# A nanobody against a strand-and-loop surface of a DUF3168 protein

A tyrosine near the C-terminus of the target, a DUF3168 domain-containing protein from Clostridium, sits on a strand in the middle of the site considered here. Its ring offers a surface for nonpolar side chains, and its hydroxyl can form hydrogen bonds. All structures and binding effects below come from computation, and none has been measured.

Target sequence: MRKQLRKDLSDDRILNKCDGGIHYLHKKENVQFKNTYIEYEIIEHIGNQYFGDNRGVDEYVIQVDVFTKGSFVEISEAILNVMEEKGYLFINDYDAYENETELYSYKVKFRYYKNRR

Starting nanobody: QVQLVESGGGSVQAGGSLRLSCAASGTTSSIKSMGWFRQAPGKEREGVAALLTSNDFTYYADSVKGRFTVSLDNAKNTVYLQMNSLKPEDTALYYCAALTRARPLFGVSASELYWGQGTQVTVSA

Computed backbone of the complex, before any changes:
Amino acid sequence: MRKQLRKDLSDDRILNKCDGGIHYLHKKENVQFKNTYIEYEIIEHIGNQYFGDNRGVDEYVIQVDVFTKGSFVEISEAILNVMEEKGYLFINDYDAYENETELYSYKVKFRYYKNRR
Amino acid sequence: QVQLVESGGGSVQAGGSLRLSCAASGTTSSIKSMGWFRQAPGKEREGVAALLTSNDFTYYADSVKGRFTVSLDNAKNTVYLQMNSLKPEDTALYYCAALTRARPLFGVSASELYWGQGTQVTVSA
Repeated sequence: MRKQLRKDLSDDRILNKCDGGIHYLHKKENVQFKNTYIEYEIIEHIGNQYFGDNRGVDEYVIQVDVFTKGSFVEISEAILNVMEEKGYLFINDYDAYENETELYSYKVKFRYYKNRR
Repeated sequence: QVQLVESGGGSVQAGGSLRLSCAASGTTSSIKSMGWFRQAPGKEREGVAALLTSNDFTYYADSVKGRFTVSLDNAKNTVYLQMNSLKPEDTALYYCAALTRARPLFGVSASELYWGQGTQVTVSA
């Protein structure tokens, strides 16, 4: 799942709007950015076994966070469009300001299902 | 209000194929999951195959994986079950079901589902 999520987020519609790139869990301090970067994570992984059934269906809850000195309006729209196209199911989103880093942030959650192999 | 109508059931010999159809009507834009259950005489109803309507995620019972294929025609609001390499143990009443939430169909209570009337599939040895 982690490799698939990185691949799906590595779409030019997203990457062209984040000069700081995309980072799992946390951007390291030595990675430079001019305006915008993304952090992403798997918040929850549930191995579903339906009652009376051994079908393996994995459920993931994904969070994608945009941090920017400017506006996240265009990049947030790009993330929503790309992730929907790739089969991620929107849960909710949330706007914030990060006082310690003085960055605007946009945080979005998706649900994603996979068959267990 | 969602109505589901199955068709395509019948009798076939082992090794044969059948294709079931389930046409949805009413508030079909609210349907987020569709699929198939079956019930053999004296057995509990079981999930067979299903999909999410928004992203084409499909999933199958182990007993039918590789033999059955579920598919959706969004333009017709119709879900299909292609059944190949049929076995006598596939003999059952097959039900179409729908859910108005984007969740796996087999993970919810039967009372949350819209149901069709069922179509009989009989596979003779």

Numbering runs sequentially along each chain, with no antibody scheme. The tyrosine is the target's Y113. Around it lie the strand residues V57, E59, L89, R111, K114 and N115, a loop running from Y50 to R55, and a helix end carrying E84 and E85, followed by G87. Every mutation is in the nanobody, and each mutant is built from and compared with the working design, the best one so far.

## CDR1 and the charged part of CDR3

The first mutant is K32Y, which replaces a CDR1 lysine that has no steady contact with the target. It is predicted to weaken binding. The mutant cannot be placed reliably on the target, and the contacts do not explain the loss. The starting nanobody remains the working design.

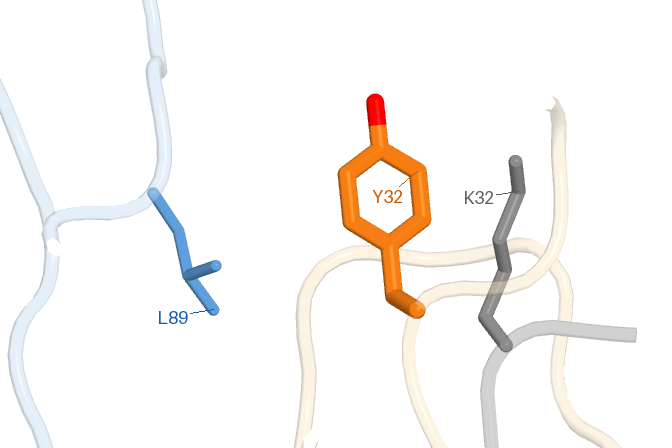
K32Y near the target's L89, with the old side chain in gray, the new one in orange and target residues in blue. These views use one predicted model apiece and draw its polar contacts as dashes; only those that persist from model to model count as bonds in the text.

R103G removes a CDR3 arginine that forms a salt bridge with the target's E59 while lying near the like charge of the target's R111. Computed binding goes down, and no dependable pose emerges. The salt bridge probably outweighs the repulsion, though glycine may also loosen the loop. The arginine stays.

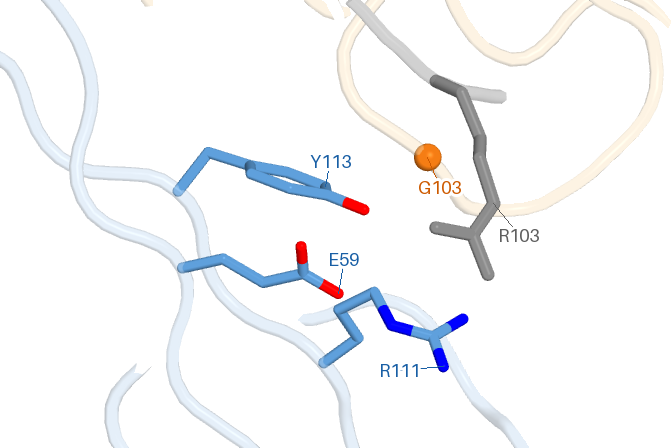
R103G with the target's E59, R111 and Y113.

R103G/P104F combines that same mutation with a change to the neighboring proline, which rests against the target's Y50 and Y113. The modelled interface deteriorates, again with an uncertain pose, and the pair is dropped. Since R103G is unfavorable alone, this says little about phenylalanine at 104 except that it does not rescue the loss.

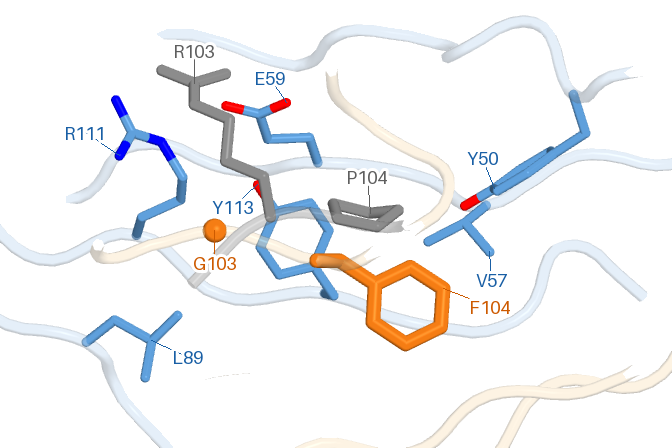
R103G/P104F with the target's Y50, V57, E59, L89, R111 and Y113.

## The target's aromatic loop and the strands beside it

F106G takes away a CDR3 ring that lies against the target's Y50. This mutation is predicted to strengthen binding, and it enters the working design. The glycine only grazes the target's Y50 and F51, but contacts appear elsewhere: the nanobody's F37 and A50 meet F51, and its Y59 meets Y50. The phenylalanine may have been keeping the target's loop from settling against the body of the nanobody. A side chain can make a contact and still obstruct better ones.

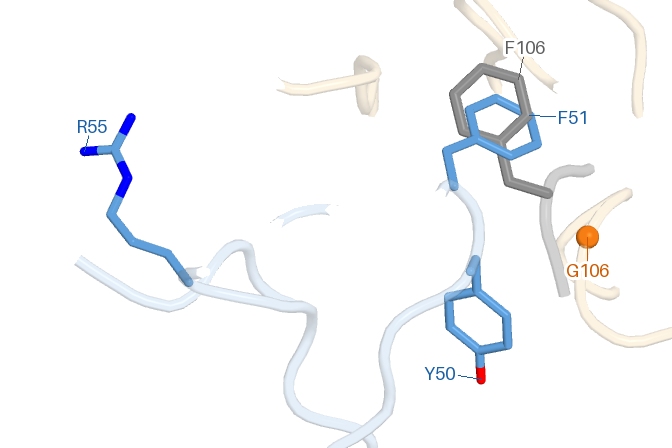
F106G with the target's Y50, F51 and R55.

Y59V shortens the CDR2 tyrosine that now touches the target's Y50 and F51. Computed binding is about the same. Valine reaches both rings, and the nanobody's D62 gains a contact with the target's N54, while its R103 loses a hydrogen bond to Y113. Position 59 apparently does not need an aromatic ring, but with no clear gain the working design keeps tyrosine.

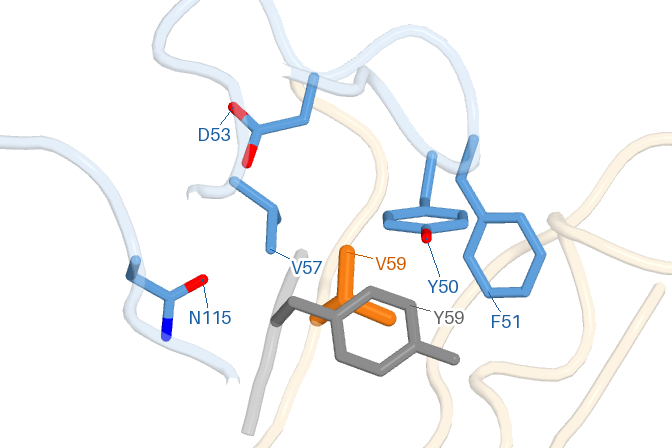
Y59V with the target's Y50, F51, D53, V57 and N115.

F57W enlarges a CDR2 phenylalanine that nestles among the target's V57, Y113, K114 and N115. The modelled interface deteriorates, and the mutant has no trustworthy placement. The larger indole may not fit the space that these strand residues leave, so phenylalanine is retained.

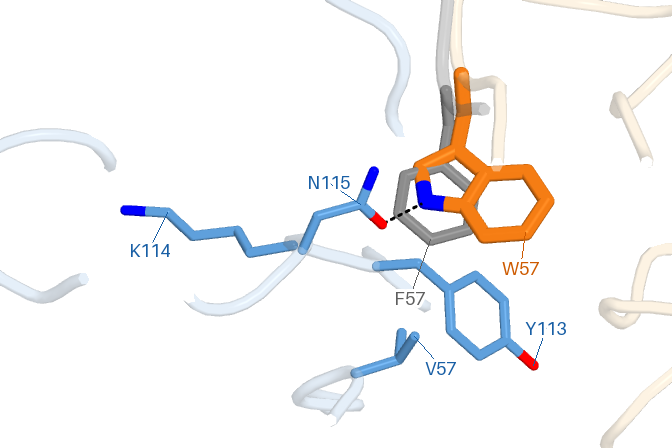
F57W with the target's V57, Y113, K114 and N115.

Y59L returns to the tyrosine lying against the target's Y50 and F51. Computed binding goes up, and leucine is carried forward. It touches the same rings, so the contacts alone do not account for the gain. Plausibly leucine fills the space more snugly than either the long, flat tyrosine or the shorter valine.

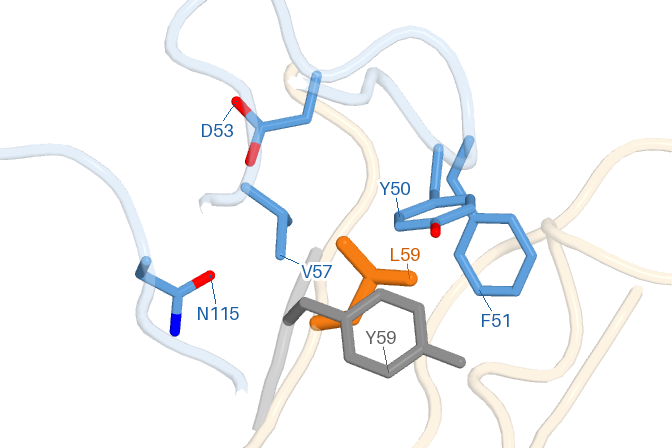
Y59L with the target's Y50, F51, D53, V57 and N115.

## CDR1, CDR3 and the turn of CDR2

K32Y is now tested on the design carrying Y59L/F106G, where the lysine still lacks a steady partner on the target. It is predicted to weaken binding sharply and is again set aside. The pose is unresolved and the cause unclear, but a residue without a steady contact is evidently not always free to change.

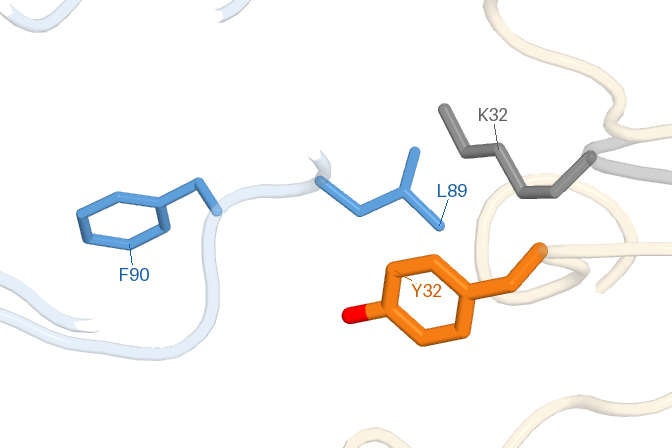
K32Y with the target's L89 and F90.

R103H/P104D replaces both the arginine paired with the target's E59 and the proline touching Y50 and Y113. Computed binding falls steeply, with no reliable pose, and neither mutation is kept. Histidine is shorter than arginine and mostly uncharged, while aspartate brings a negative charge to an aromatic patch near an acidic residue. Either or both could be responsible.

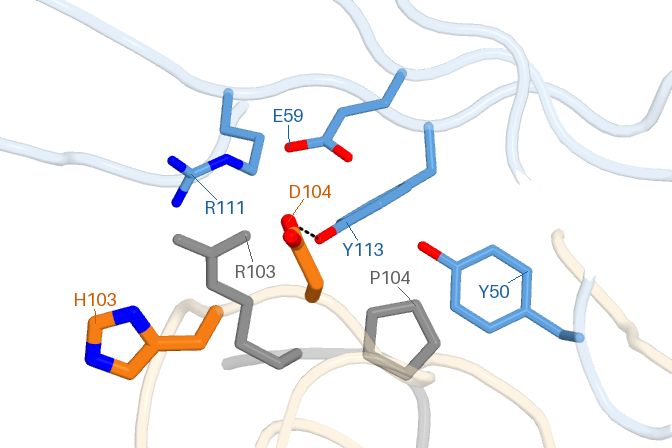
R103H/P104D with the target's Y50, E59, R111 and Y113.

S54G/P104L changes a CDR2 serine that just brushes the target's L89, along with the same proline beside Y50 and Y113. The modelled interface improves, and both mutations join the working design. G54 lightly touches the target's E84 and G87. L104 keeps contact with both tyrosines and adds a backbone hydrogen bond to Y113. Elsewhere, the backbone of the nanobody's A102 bonds to the target's R111, and its L59 reaches D53.

Replacing proline frees a backbone NH and relaxes the chain, which may help CDR3 lie along the target's strand. Neither mutation is tested alone, however, so the credit belongs to the pair.

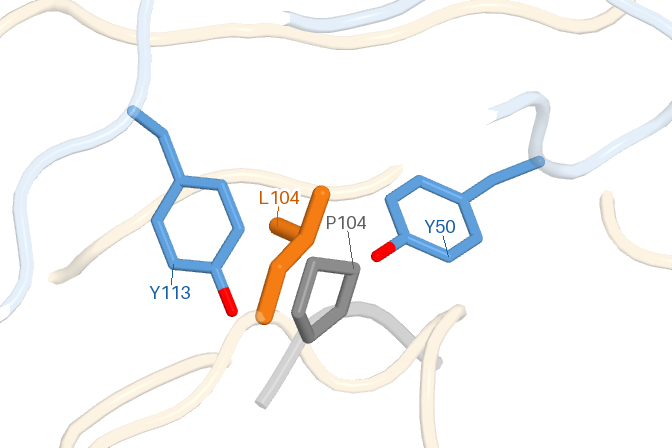
P104L with the target's Y50 and Y113.

L52I/N55G alters two CDR2 residues. The leucine contacts the target's L89 and Y113, and the asparagine leans on G87 and hydrogen-bonds to its backbone. Together the mutations are predicted to strengthen binding, and both are adopted. I52 keeps the leucine's partners and adds G87, G55 makes a backbone-to-backbone hydrogen bond with the target's E85, and the nanobody's L59 now touches the target's V57. Glycine may let the turn approach the helix end more closely while isoleucine fills in beside it, though their contributions cannot be separated.

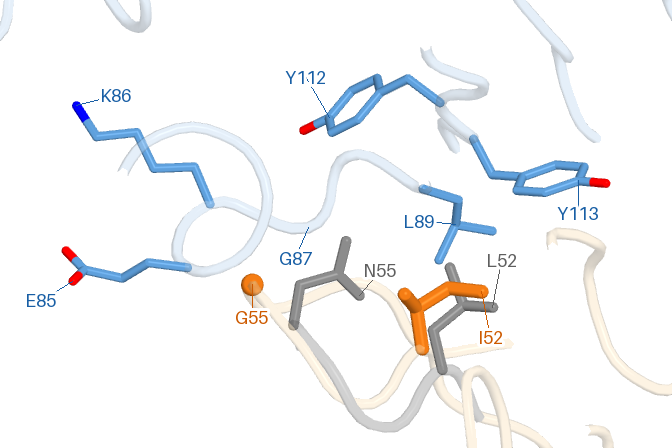
L52I/N55G with the target's E85, K86, G87, L89, Y112 and Y113.

## Side chains facing the target's Y50 and F51

L59A trims the leucine that by now touches the target's Y50, F51, D53 and V57. Computed binding goes down, so leucine stays. Alanine makes only glancing contact with the target's F51, V57 and N115. The nanobody's framework also loses a hydrogen bond from D62 to the backbone of the target's N54, and a salt bridge from K65 to D53. Position 59 seems to need enough nonpolar bulk to seat this loop, which in turn may hold the polar contacts in place.

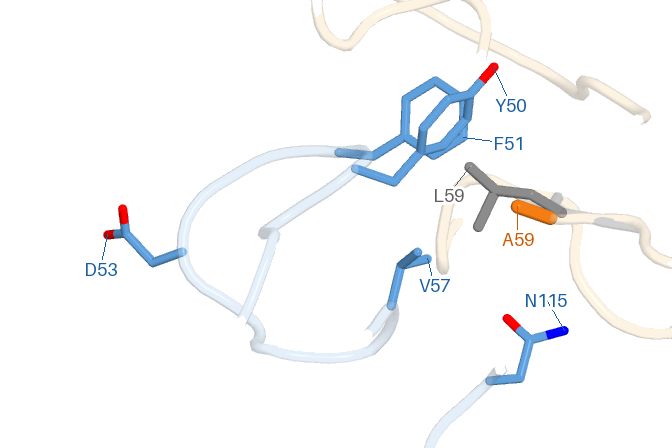
L59A with the target's Y50, F51, D53, V57 and N115.

G106E puts a side chain back where glycine only skims the target's Y50 and F51. The modelled interface deteriorates, and glycine is retained. The glutamate does lie against both rings, but they offer no positive charge to compensate for partly burying a carboxylate. Since both phenylalanine and glutamate fare worse than glycine here, leaving room is probably what matters most.

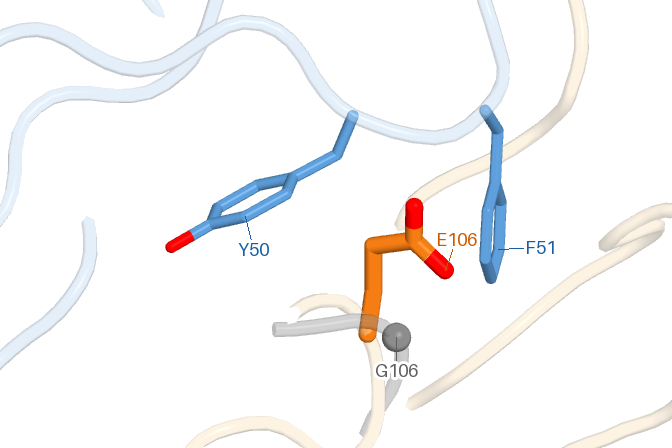
G106E with the target's Y50 and F51.

## CDR2 against the target's strands

F57L substitutes an aliphatic side chain for the ring set among the target's V57, Y113, K114 and N115. It is predicted to weaken binding greatly and is not kept. No dependable pose is found. Nonpolar character alone seems insufficient, perhaps because leucine lacks the flat face needed to span these residues.

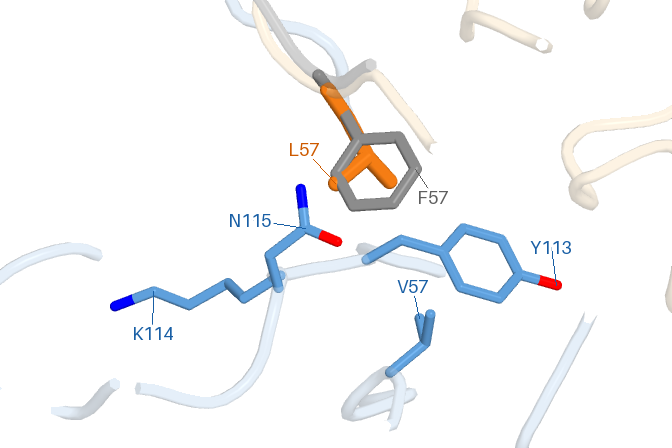
F57L laid onto the earlier design's pose, with the target's V57, Y113, K114 and N115.

F57K puts a flexible, charged side chain in place of that same ring. Computed binding drops heavily, the placement is again uncertain, and phenylalanine stays. Lysine would give up the aromatic surface and bring a positive charge near the target's K114. Alongside the tryptophan and leucine results, this suggests a spot that selects for both size and shape.

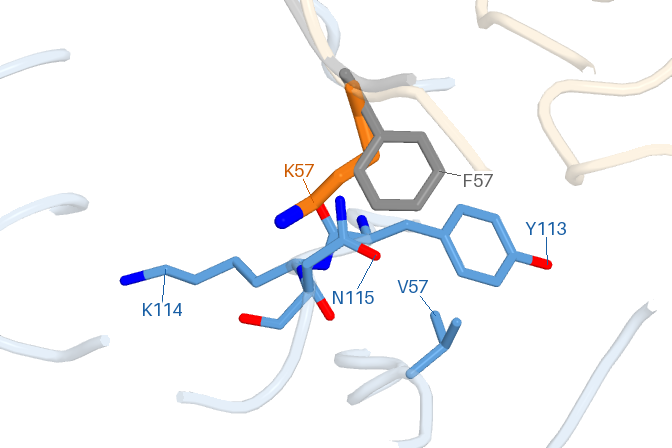
F57K laid onto the earlier design's pose, with the target's V57, Y113, K114 and N115.

I52H/F57W changes the isoleucine touching the target's G87, L89 and Y113, together with the phenylalanine on the neighboring strand patch. The modelled interface deteriorates badly, with no reliable pose, and the working design is unchanged. A polar histidine may suit the surface around L89 poorly, but F57W is already unfavorable alone in an earlier design, so the cost of I52H itself is unknown.

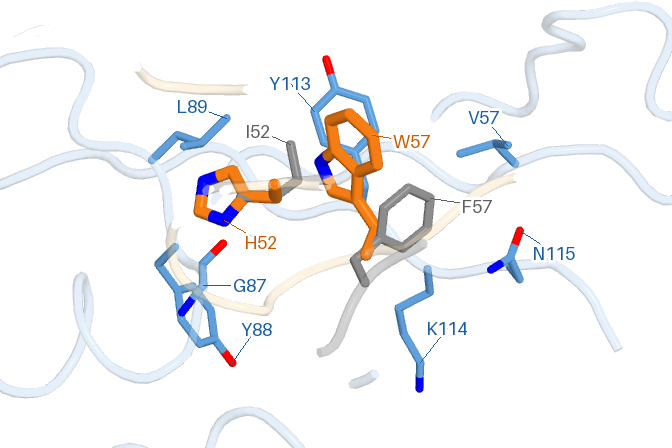
I52H/F57W laid onto the earlier design's pose, with the target's V57, G87, Y88, L89, Y113, K114 and N115.

## What this target asks of a binder

The best design overall carries L52I/S54G/N55G/Y59L/P104L/F106G. It is predicted to bind far better than the starting nanobody, and its interface is modelled with confidence.

Final nanobody: QVQLVESGGGSVQAGGSLRLSCAASGTTSSIKSMGWFRQAPGKEREGVAALITGGDFTLYADSVKGRFTVSLDNAKNTVYLQMNSLKPEDTALYYCAALTRARLLGGVSASELYWGQGTQVTVSA

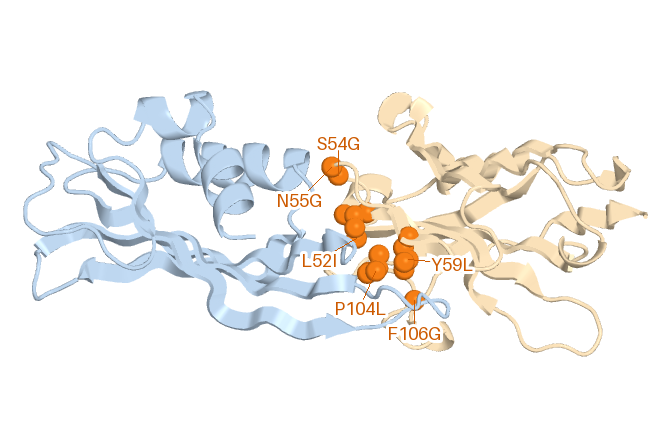
The whole final complex, with the target in pale blue, the nanobody in pale orange and the side chains that differ from the start as orange spheres.

The predictions favor nonpolar side chains around the target's Y113: phenylalanine specifically at nanobody position 57, with isoleucine at 52 and leucine at 104, the latter two each supported only as part of a pair. At the target's Y50 and F51 they favor leucine at 59 and glycine at 106, which appears to leave room for F51 to meet the nanobody's F37 and A50.

Polar contacts complete the modelled interface. The nanobody's R103 pairs with the target's E59 and its K65 with D53. Its K32 pairs with E84 in the final model, a possible clue to why tyrosine fares poorly there. The nanobody's backbone at 55, 58, 102 and 104 bonds to the target's E85, N115, R111 and Y113, respectively, and glycines at 54 and 55 appear to suit the turn beside the helix end.

The predictions disfavor tryptophan, leucine or lysine at nanobody position 57, loss of the arginine at 103, tyrosine at 32, a side chain as small as alanine at 59, and a bulky or acidic one at 106.